The target is small nuclear ribonucleoprotein Sm D2.

Target sequence: MSLLNKPKSEMTPEELQKREEEEFNTGPLSVLTQSVKNNTQVLINCRNNKKLLGRVKAFDRHCNMVLENVKEMWTEVPKSGKGRKKSKPVNKDRYISKMFLRGDSVIVVLRNPLIAGK

Starting minibinder: SSISEELYKEAKRLIEKLIELLEKLPPDYHEPMVIDGDMSNKDYLEEFKEFLKRAEKAVKKDDIEYLKQIIQVLRQLVEVFEEAVEEEENQ

The two are predicted to dock like this:
Amino acid sequence: MSLLNKPKSEMTPEELQKREEEEFNTGPLSVLTQSVKNNTQVLINCRNNKKLLGRVKAFDRHCNMVLENVKEMWTEVPKSGKGRKKSKPVNKDRYISKMFLRGDSVIVVLRNPLIAGK
Amino acid sequence: SSISEELYKEAKRLIEKLIELLEKLPPDYHEPMVIDGDMSNKDYLEEFKEFLKRAEKAVKKDDIEYLKQIIQVLRQLVEVFEEAVEEEENQ
């Protein structure tokens, strides 16, 4: 399926054109485009160690975006005053119906892993 | 071009609408929309001003595709703030 794993020296001109289209469709802007077009979820890793799972309603070339039906996920390590045991991380989340995300907070945008092969 | 000038006028109109909506919200209003913390009304005003600066640069470069992207983001932001104002008025 993917021409990204085939050396360019082995490709016909038609395969080279398809590879260019595939490369355009594999970056973060292409993932955002597909989310808007198909109303599908994306997973976004953000600089403050938070992850967002939601649907993209609009975006620009700097990855500024408006998201809908967002699950924000992160972990916290509680402070403990008892003994010297390390505290175990606690998973946290919250639901946000609609939100703005600044593009400078984005590390990577991924297709929803449950449907990435489709 | 006249297309990019028309798009800039629309972006400016949307930004002015966003500022009007922001003024209807309490000064301590926060949305859970910011990764490093909730954005205040002052933070949003700065973002709207930044969008305007980017739209101004885009029209000078005749960057029609970027202006269209900015407009789509701004339209979705208007929906966010219209819903927020409606919720405050219904309380």

Every structure and binding effect described here comes from computation rather than measurement.

What happens when the binder takes Met33→Phe, Tyr66→Arg, Gln69→Arg and Glu79→Leu together? It is predicted to bind far worse, with no reliable placement on the target, so the starting design remains the template, the best design so far. Tyr66 and Gln69, on the binder's third helix, originally hydrogen-bond to target His62 and the backbone of target Arg61. Arginines here may be repelled by Arg61, and Leu79 cannot keep the salt bridge to target Lys98.

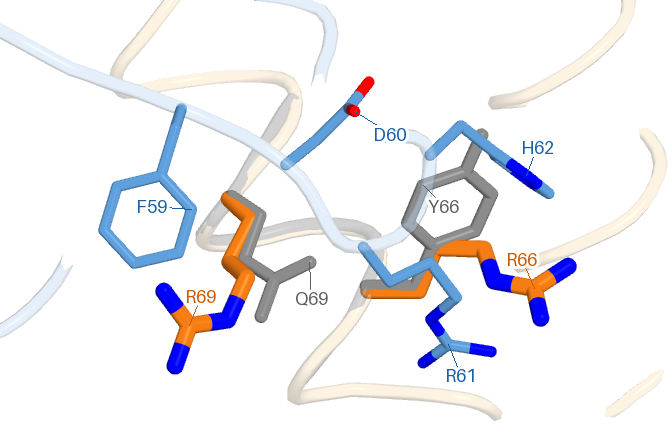
Tyr66→Arg and Gln69→Arg, laid onto the earlier pose near target Asp60, Arg61 and His62, with old side chains gray, new ones orange and target residues blue. Dashes in these pictures mark polar contacts in a single prediction; the description keeps to bonds found in a majority of the models.

How about Pro32→Ile, Asp38→Glu, Tyr66→Leu and Val80→Met? The set is predicted to be neutral, and the template stays. Leu66 loses target Asp60 and the hydrogen bond to target His62, while the longer Met80 reaches target Val66 and Met99 as well as Lys98. Gains and losses may cancel.

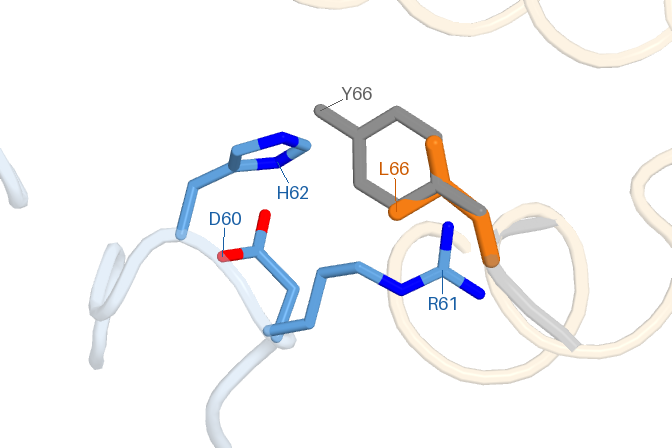
Tyr66→Leu beside target Asp60, Arg61 and His62.

What do Met39→Glu and Phe51→Val do? They leave the ranking about where it was and are not kept. The small valine gives up the ring's contacts with target Asn64 and Phe100. Binder Pro32 gains a backbone hydrogen bond to that same Phe100, which may compensate.

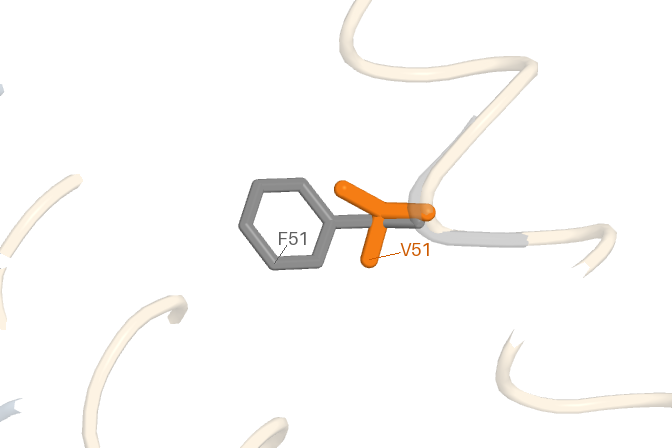
Phe51→Val, with no target residue near enough to draw.

And Met33→Gln with Ile35→Leu, both in the binder's loop? This pair is predicted to improve binding and becomes the template. Gln33 trades a nonpolar contact with target Met99 for a hydrogen bond to the backbone of target Phe100, which binder Tyr44 now also touches. Residue 35 moves from the patch around target Leu52 and Leu101 to target Arg47. The new hydrogen bond may help, but neither mutation is tested alone.

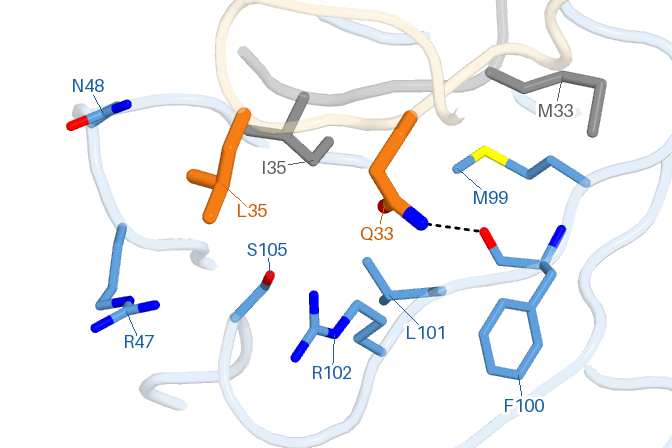
Ile35→Leu and Met33→Gln among target Arg47, Asn48, Met99 and Phe100.

How does this template respond to Asp36→Tyr, Asp38→Tyr, Tyr44→Asn and Leu77→Glu? The variant scores far below it and is dropped. The pose shifts, and although Tyr36 finds new hydrogen bonds, residue 38 loses its salt bridge to target Arg94 and residue 44 leaves target Phe100. Glu77 also puts a charge where leucine lay against target Val66 and Phe100, probably a costly place to shed water.

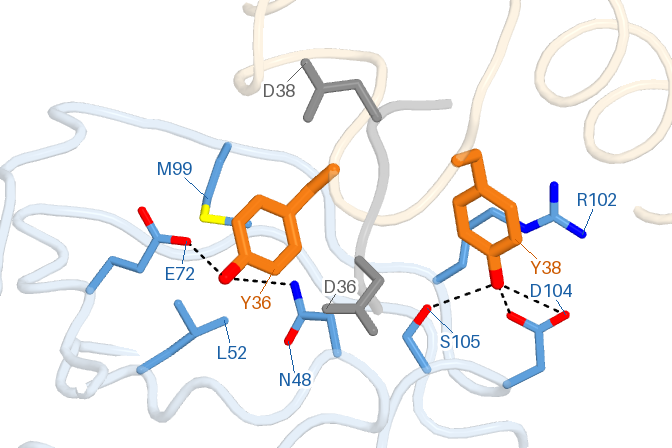
Asp36→Tyr and Asp38→Tyr near target Asn48, Glu72, Asp104 and Ser105.

What comes of Gln69→Phe and Gln76→Glu? Predicted binding is far worse, and no dependable pose emerges, so the template stands. Phenylalanine's ring cannot replace Gln69's hydrogen bond to the backbone of target Arg61. Glu76 might seem suited to target Lys57 and Lys98, but its own effect cannot be separated here.

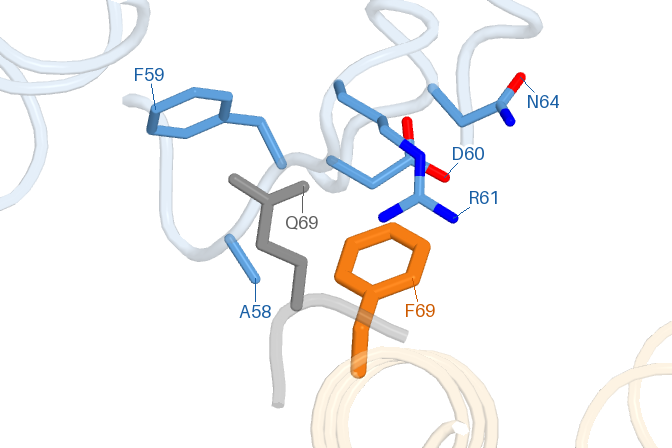
Gln69→Phe beside target Phe59, Asp60 and Arg61.

Do Val34→Ser and Glu88→Tyr change anything? They are predicted to be neutral and are left behind. Val34 occupies the patch formed by target Cys46, Lys50, Leu52 and Leu101. Serine keeps only Leu52 but adds a backbone hydrogen bond to target Asn48, perhaps an even trade. Residue 88 makes no lasting contact in either form.

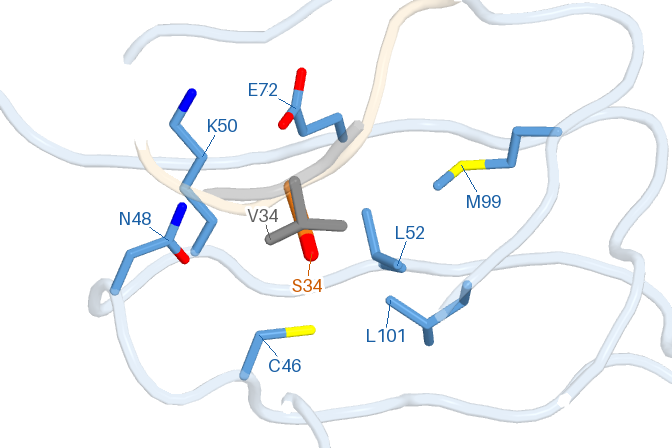
Val34→Ser among target Cys46, Asn48, Lys50, Leu52 and Leu101.

Where do Arg54→His and Val80→Glu leave the design? It ranks lower, and neither is kept. His54 no longer reaches target His62. Glu80 still lies against target Lys98 but forms no salt bridge, so it may bring a charge to a partly nonpolar surface for little return.

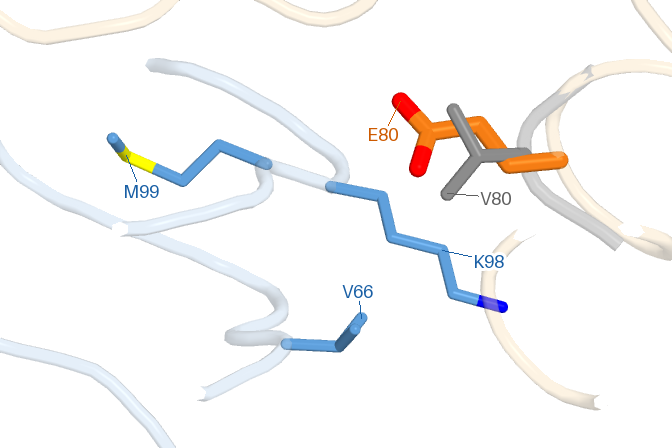
Val80→Glu beside target Val66, Lys98 and Met99.

What if the third helix takes Gln72→Asn and Leu77→Pro? The pair is predicted to be strongly deleterious and is discarded. Residue 72 only grazes target Ala58 either way, making proline the likelier cause. It loses leucine's contact with target Val66 and lacks the backbone NH that helps hold a helix together.

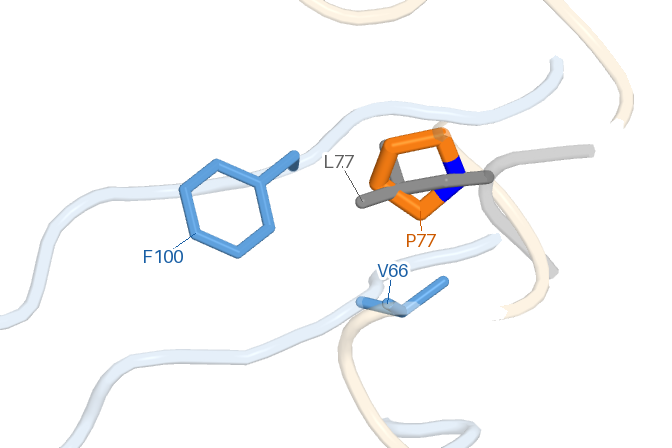
Leu77→Pro next to target Val66 and Phe100.

How do Asp36→Gly, Lys68→Arg, Gln76→Leu and Val80→Met fare? The variant is predicted to bind better, and all four enter the template. Leu76 gives up a hydrogen bond to target Lys98 but stays against target Lys57 and Val66, while Met80 extends to target Val66 and Met99. Gly36 has only glancing contacts, and Arg68 no steady ones. Fuller nonpolar cover around target Val66 is a plausible reason, though Met80 also appeared in a neutral set and no single mutation can take the credit.

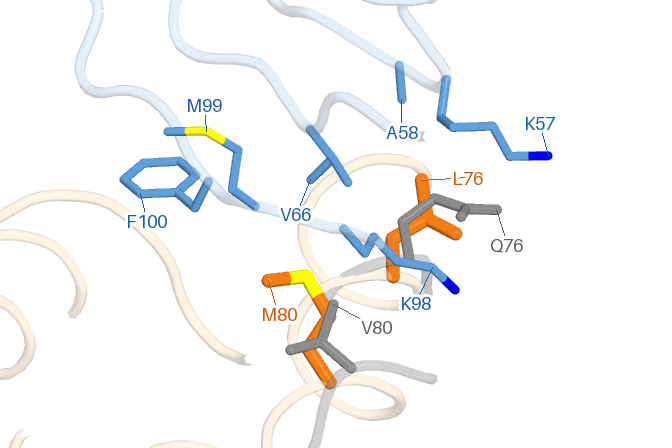
Gln76→Leu and Val80→Met with target Lys57, Val66, Lys98 and Met99.

What follows from Pro32→Ile, Gly36→Asp, Tyr66→Leu and Gln72→Asn? This step is predicted to impair binding and is not adopted. Asp36 gains a hydrogen bond to target Asn48, but Ile32 loses target Arg94 and Leu66 loses target Asp60. Binder Leu77 also slips off target Val66. Ile32 and Leu66 were tolerated together earlier, so their effects may depend on their surroundings.

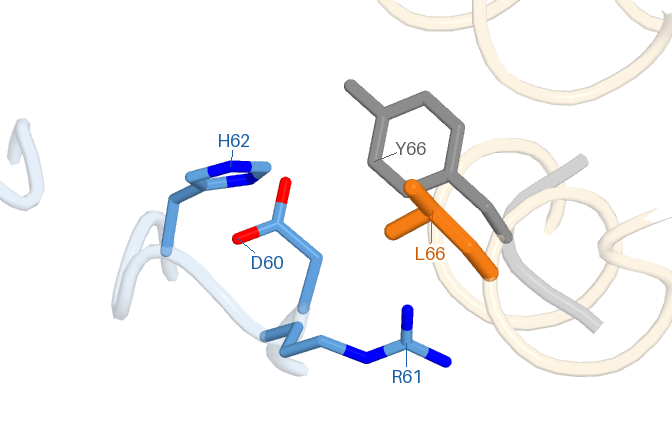
Tyr66→Leu facing target Asp60, Arg61 and His62.

What about Lys9→Glu with Val34→Ser? The variant scores level with the template, which stays. Residue 9, on the first helix, has no steady target contact, and residue 34 now only brushes target Lys98, so there seems little to gain or lose.

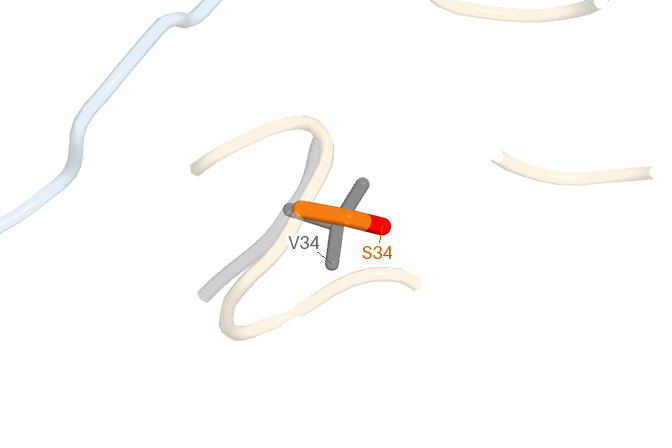
Val34→Ser, with no target residue within drawing range.

How do Val34→Trp, Glu65→Tyr, Tyr66→His and Met80→Val play out? The design ranks far lower, cannot be placed with confidence and is dropped. Smaller side chains at 66 and 80 could loosen contacts around target Arg61 and Val66, while tryptophan could crowd the binder's loop. Without a trustworthy pose, these remain guesses.

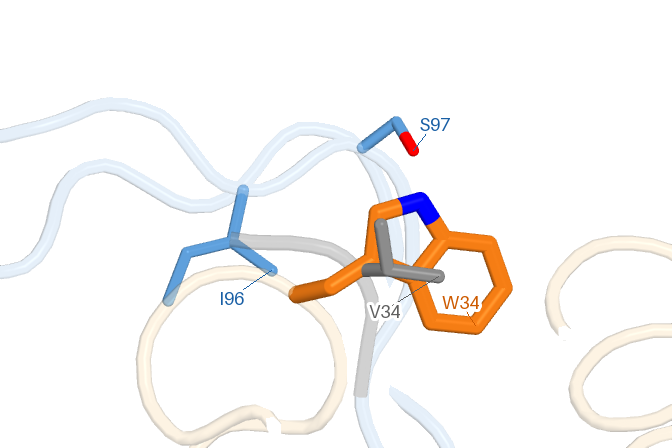
Val34→Trp near target Ile96 and Ser97.

What do two tryptophans, Asp38→Trp and Phe51→Trp, bring? Predicted binding is about the same, so the template is unchanged. Trp51 meets target Asn64 and Phe100 just as phenylalanine does, and Trp38 only skims target Arg94. The added bulk finds no substantial new partner.

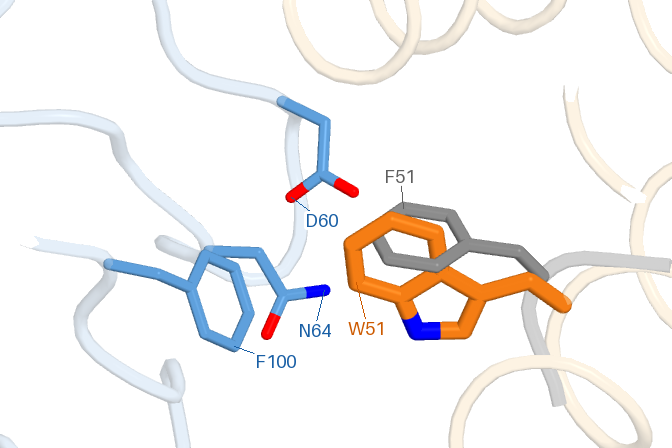
Phe51→Trp beside target Asp60, Asn64 and Phe100.

And the combination of Gln33→Asp, Val34→Ile, Met39→Trp and Leu76→Val? It scores below the template and is set aside. Trp39 and Val76 keep their predecessors' partners, and residues 33 and 34 remain marginal, so these contacts do not explain the drop. Elsewhere, binder Arg54 and Ile70 lose target His62 and Asp60, respectively, although other contacts appear.

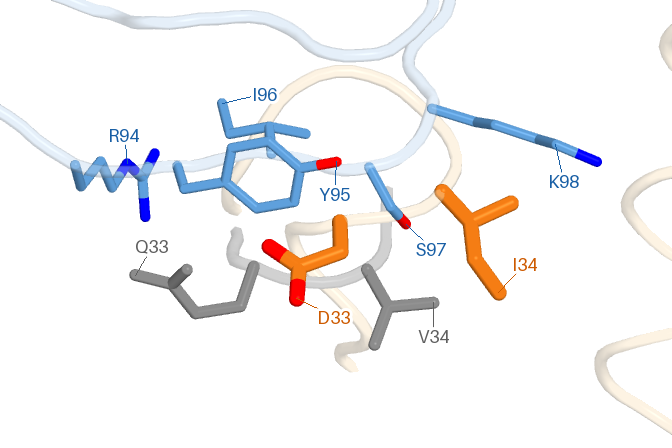
Val34→Ile and Gln33→Asp along target Arg94 to Lys98.

What is the effect of Gly37→Asn, Phe51→Ser, Tyr66→Asp and Met80→Val? They are predicted to impair binding severely, and none is kept. Ser51 loses target Asn64 and Phe100, Asp66 retains only target Arg61, and Val80 retains only target Lys98. Losing the ring at 51 was tolerated before, so the damage may come from thinning several patches at once, or from placing an acid near target Asp60.

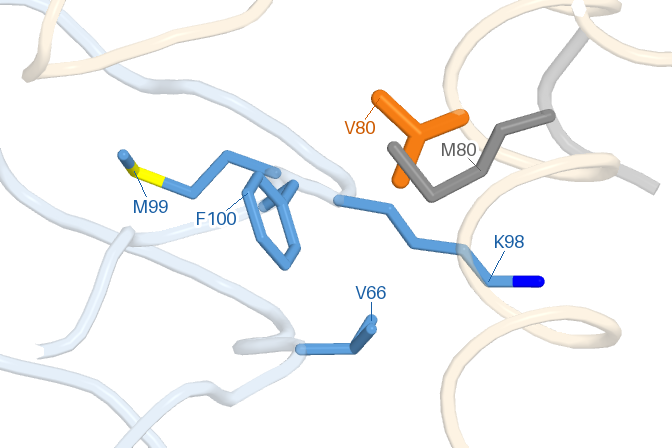
Met80→Val with target Val66, Lys98, Met99 and Phe100.

Do Val34→Ala, Leu35→Phe, Glu65→Gln and Glu79→Arg move the ranking? Hardly at all, so the template remains. Arg79 loses the salt bridge to target Lys98, while binder Gln65 and Gln69 pick up target Gln17 and Phe24, respectively. Both loop positions stay peripheral. The bridge appears dispensable, at least alongside these gains.

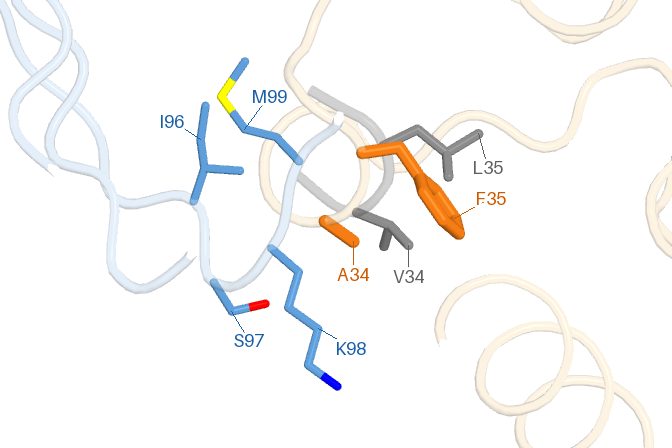
Val34→Ala and Leu35→Phe near target Ile96 to Met99.

How does the binder take Pro32→Ile, Gln33→Glu, Val73→Ile and Met80→Ile? The step is predicted to be neutral and is not carried forward. The larger Ile73 keeps target Ala58 and Phe59 and adds target Asp60 and Asn64. That may offset Ile80 losing target Val66 and Met99, and Ile32 losing target Arg94.

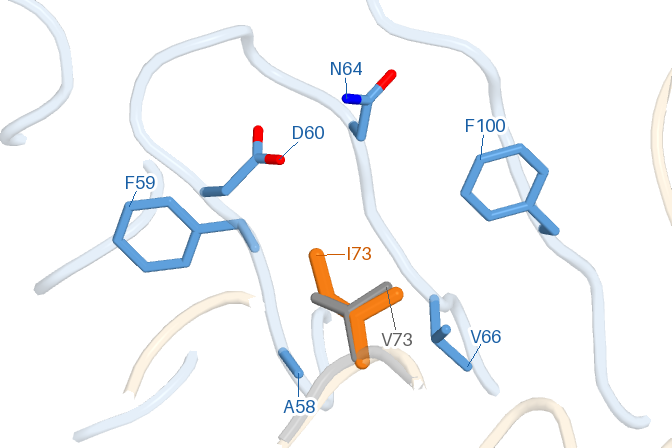
Val73→Ile among target Ala58, Phe59, Asp60 and Asn64.

What happens with Glu47→Gln and Met80→Ile? The variant ranks alongside the template and does not replace it. Gln47 swaps a salt bridge with target Arg102 for a hydrogen bond, touches target Phe100 and removes a negative charge near target Asp104. Ile80 again holds only target Lys98. These effects plausibly balance.

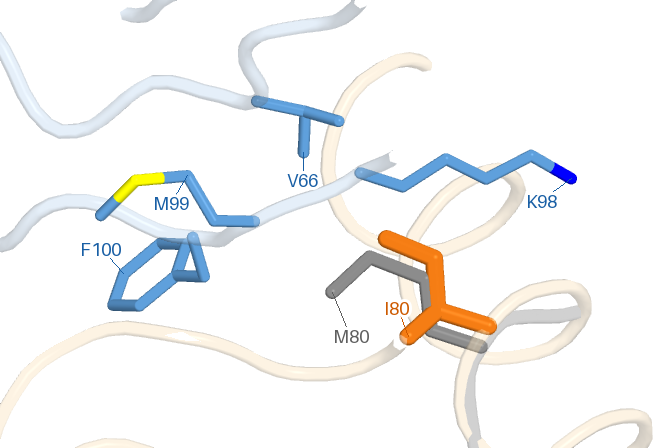
Met80→Ile beside target Val66, Lys98, Met99 and Phe100.

The best design overall carries Met33→Gln, Ile35→Leu, Asp36→Gly, Lys68→Arg, Gln76→Leu and Val80→Met. It is predicted to bind better than the start, with a confidently modelled interface.

Final sequence: SSISEELYKEAKRLIEKLIELLEKLPPDYHEPQVLGGDMSNKDYLEEFKEFLKRAEKAVKKDDIEYLRQIIQVLRLLVEMFEEAVEEEENQ

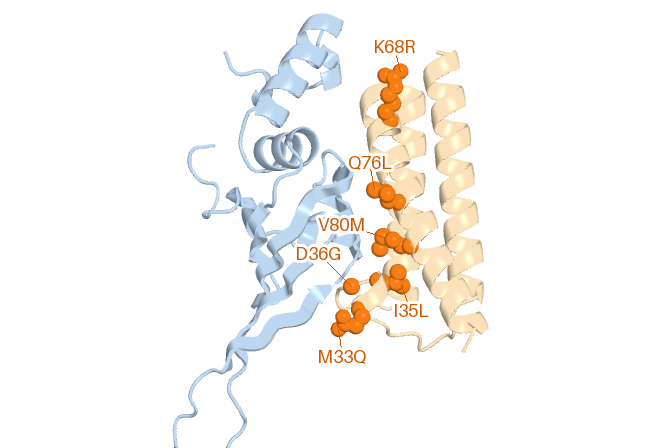
The whole final complex, with the target pale blue, the binder pale orange and side chains that differ from the start as orange spheres.

Against Sm D2, the predictions favor a helix that lays nonpolar side chains across the target's strands. Binder Val73 covers target Ala58 and Phe59, while binder Leu76, Leu77 and Met80 gather around target Val66. Isoleucine is tolerated at 73 and 80 in the combinations tried. Binder Met39 and Phe51 join Leu77 at target Phe100, though position 51 also accepts tryptophan or valine.

Beside this patch, the predictions favor a large uncharged residue such as tyrosine at binder position 66, against target Arg61 and His62, and a hydrogen-bonding glutamine at 69. Binder Glu47, Asp63 and Glu79 pair with target Arg102, Arg61 and Lys98, respectively, although the bridges from 47 and 79 seem replaceable. The binder's loop changes partners readily and offers few firm rules.

The choices to avoid are proline at 77, a charge at 66, 77 or 80, a bulky replacement for Gln69, and shrinking several contact residues together. Each was tried alongside other mutations, so these cautions are inferences from the predicted pattern.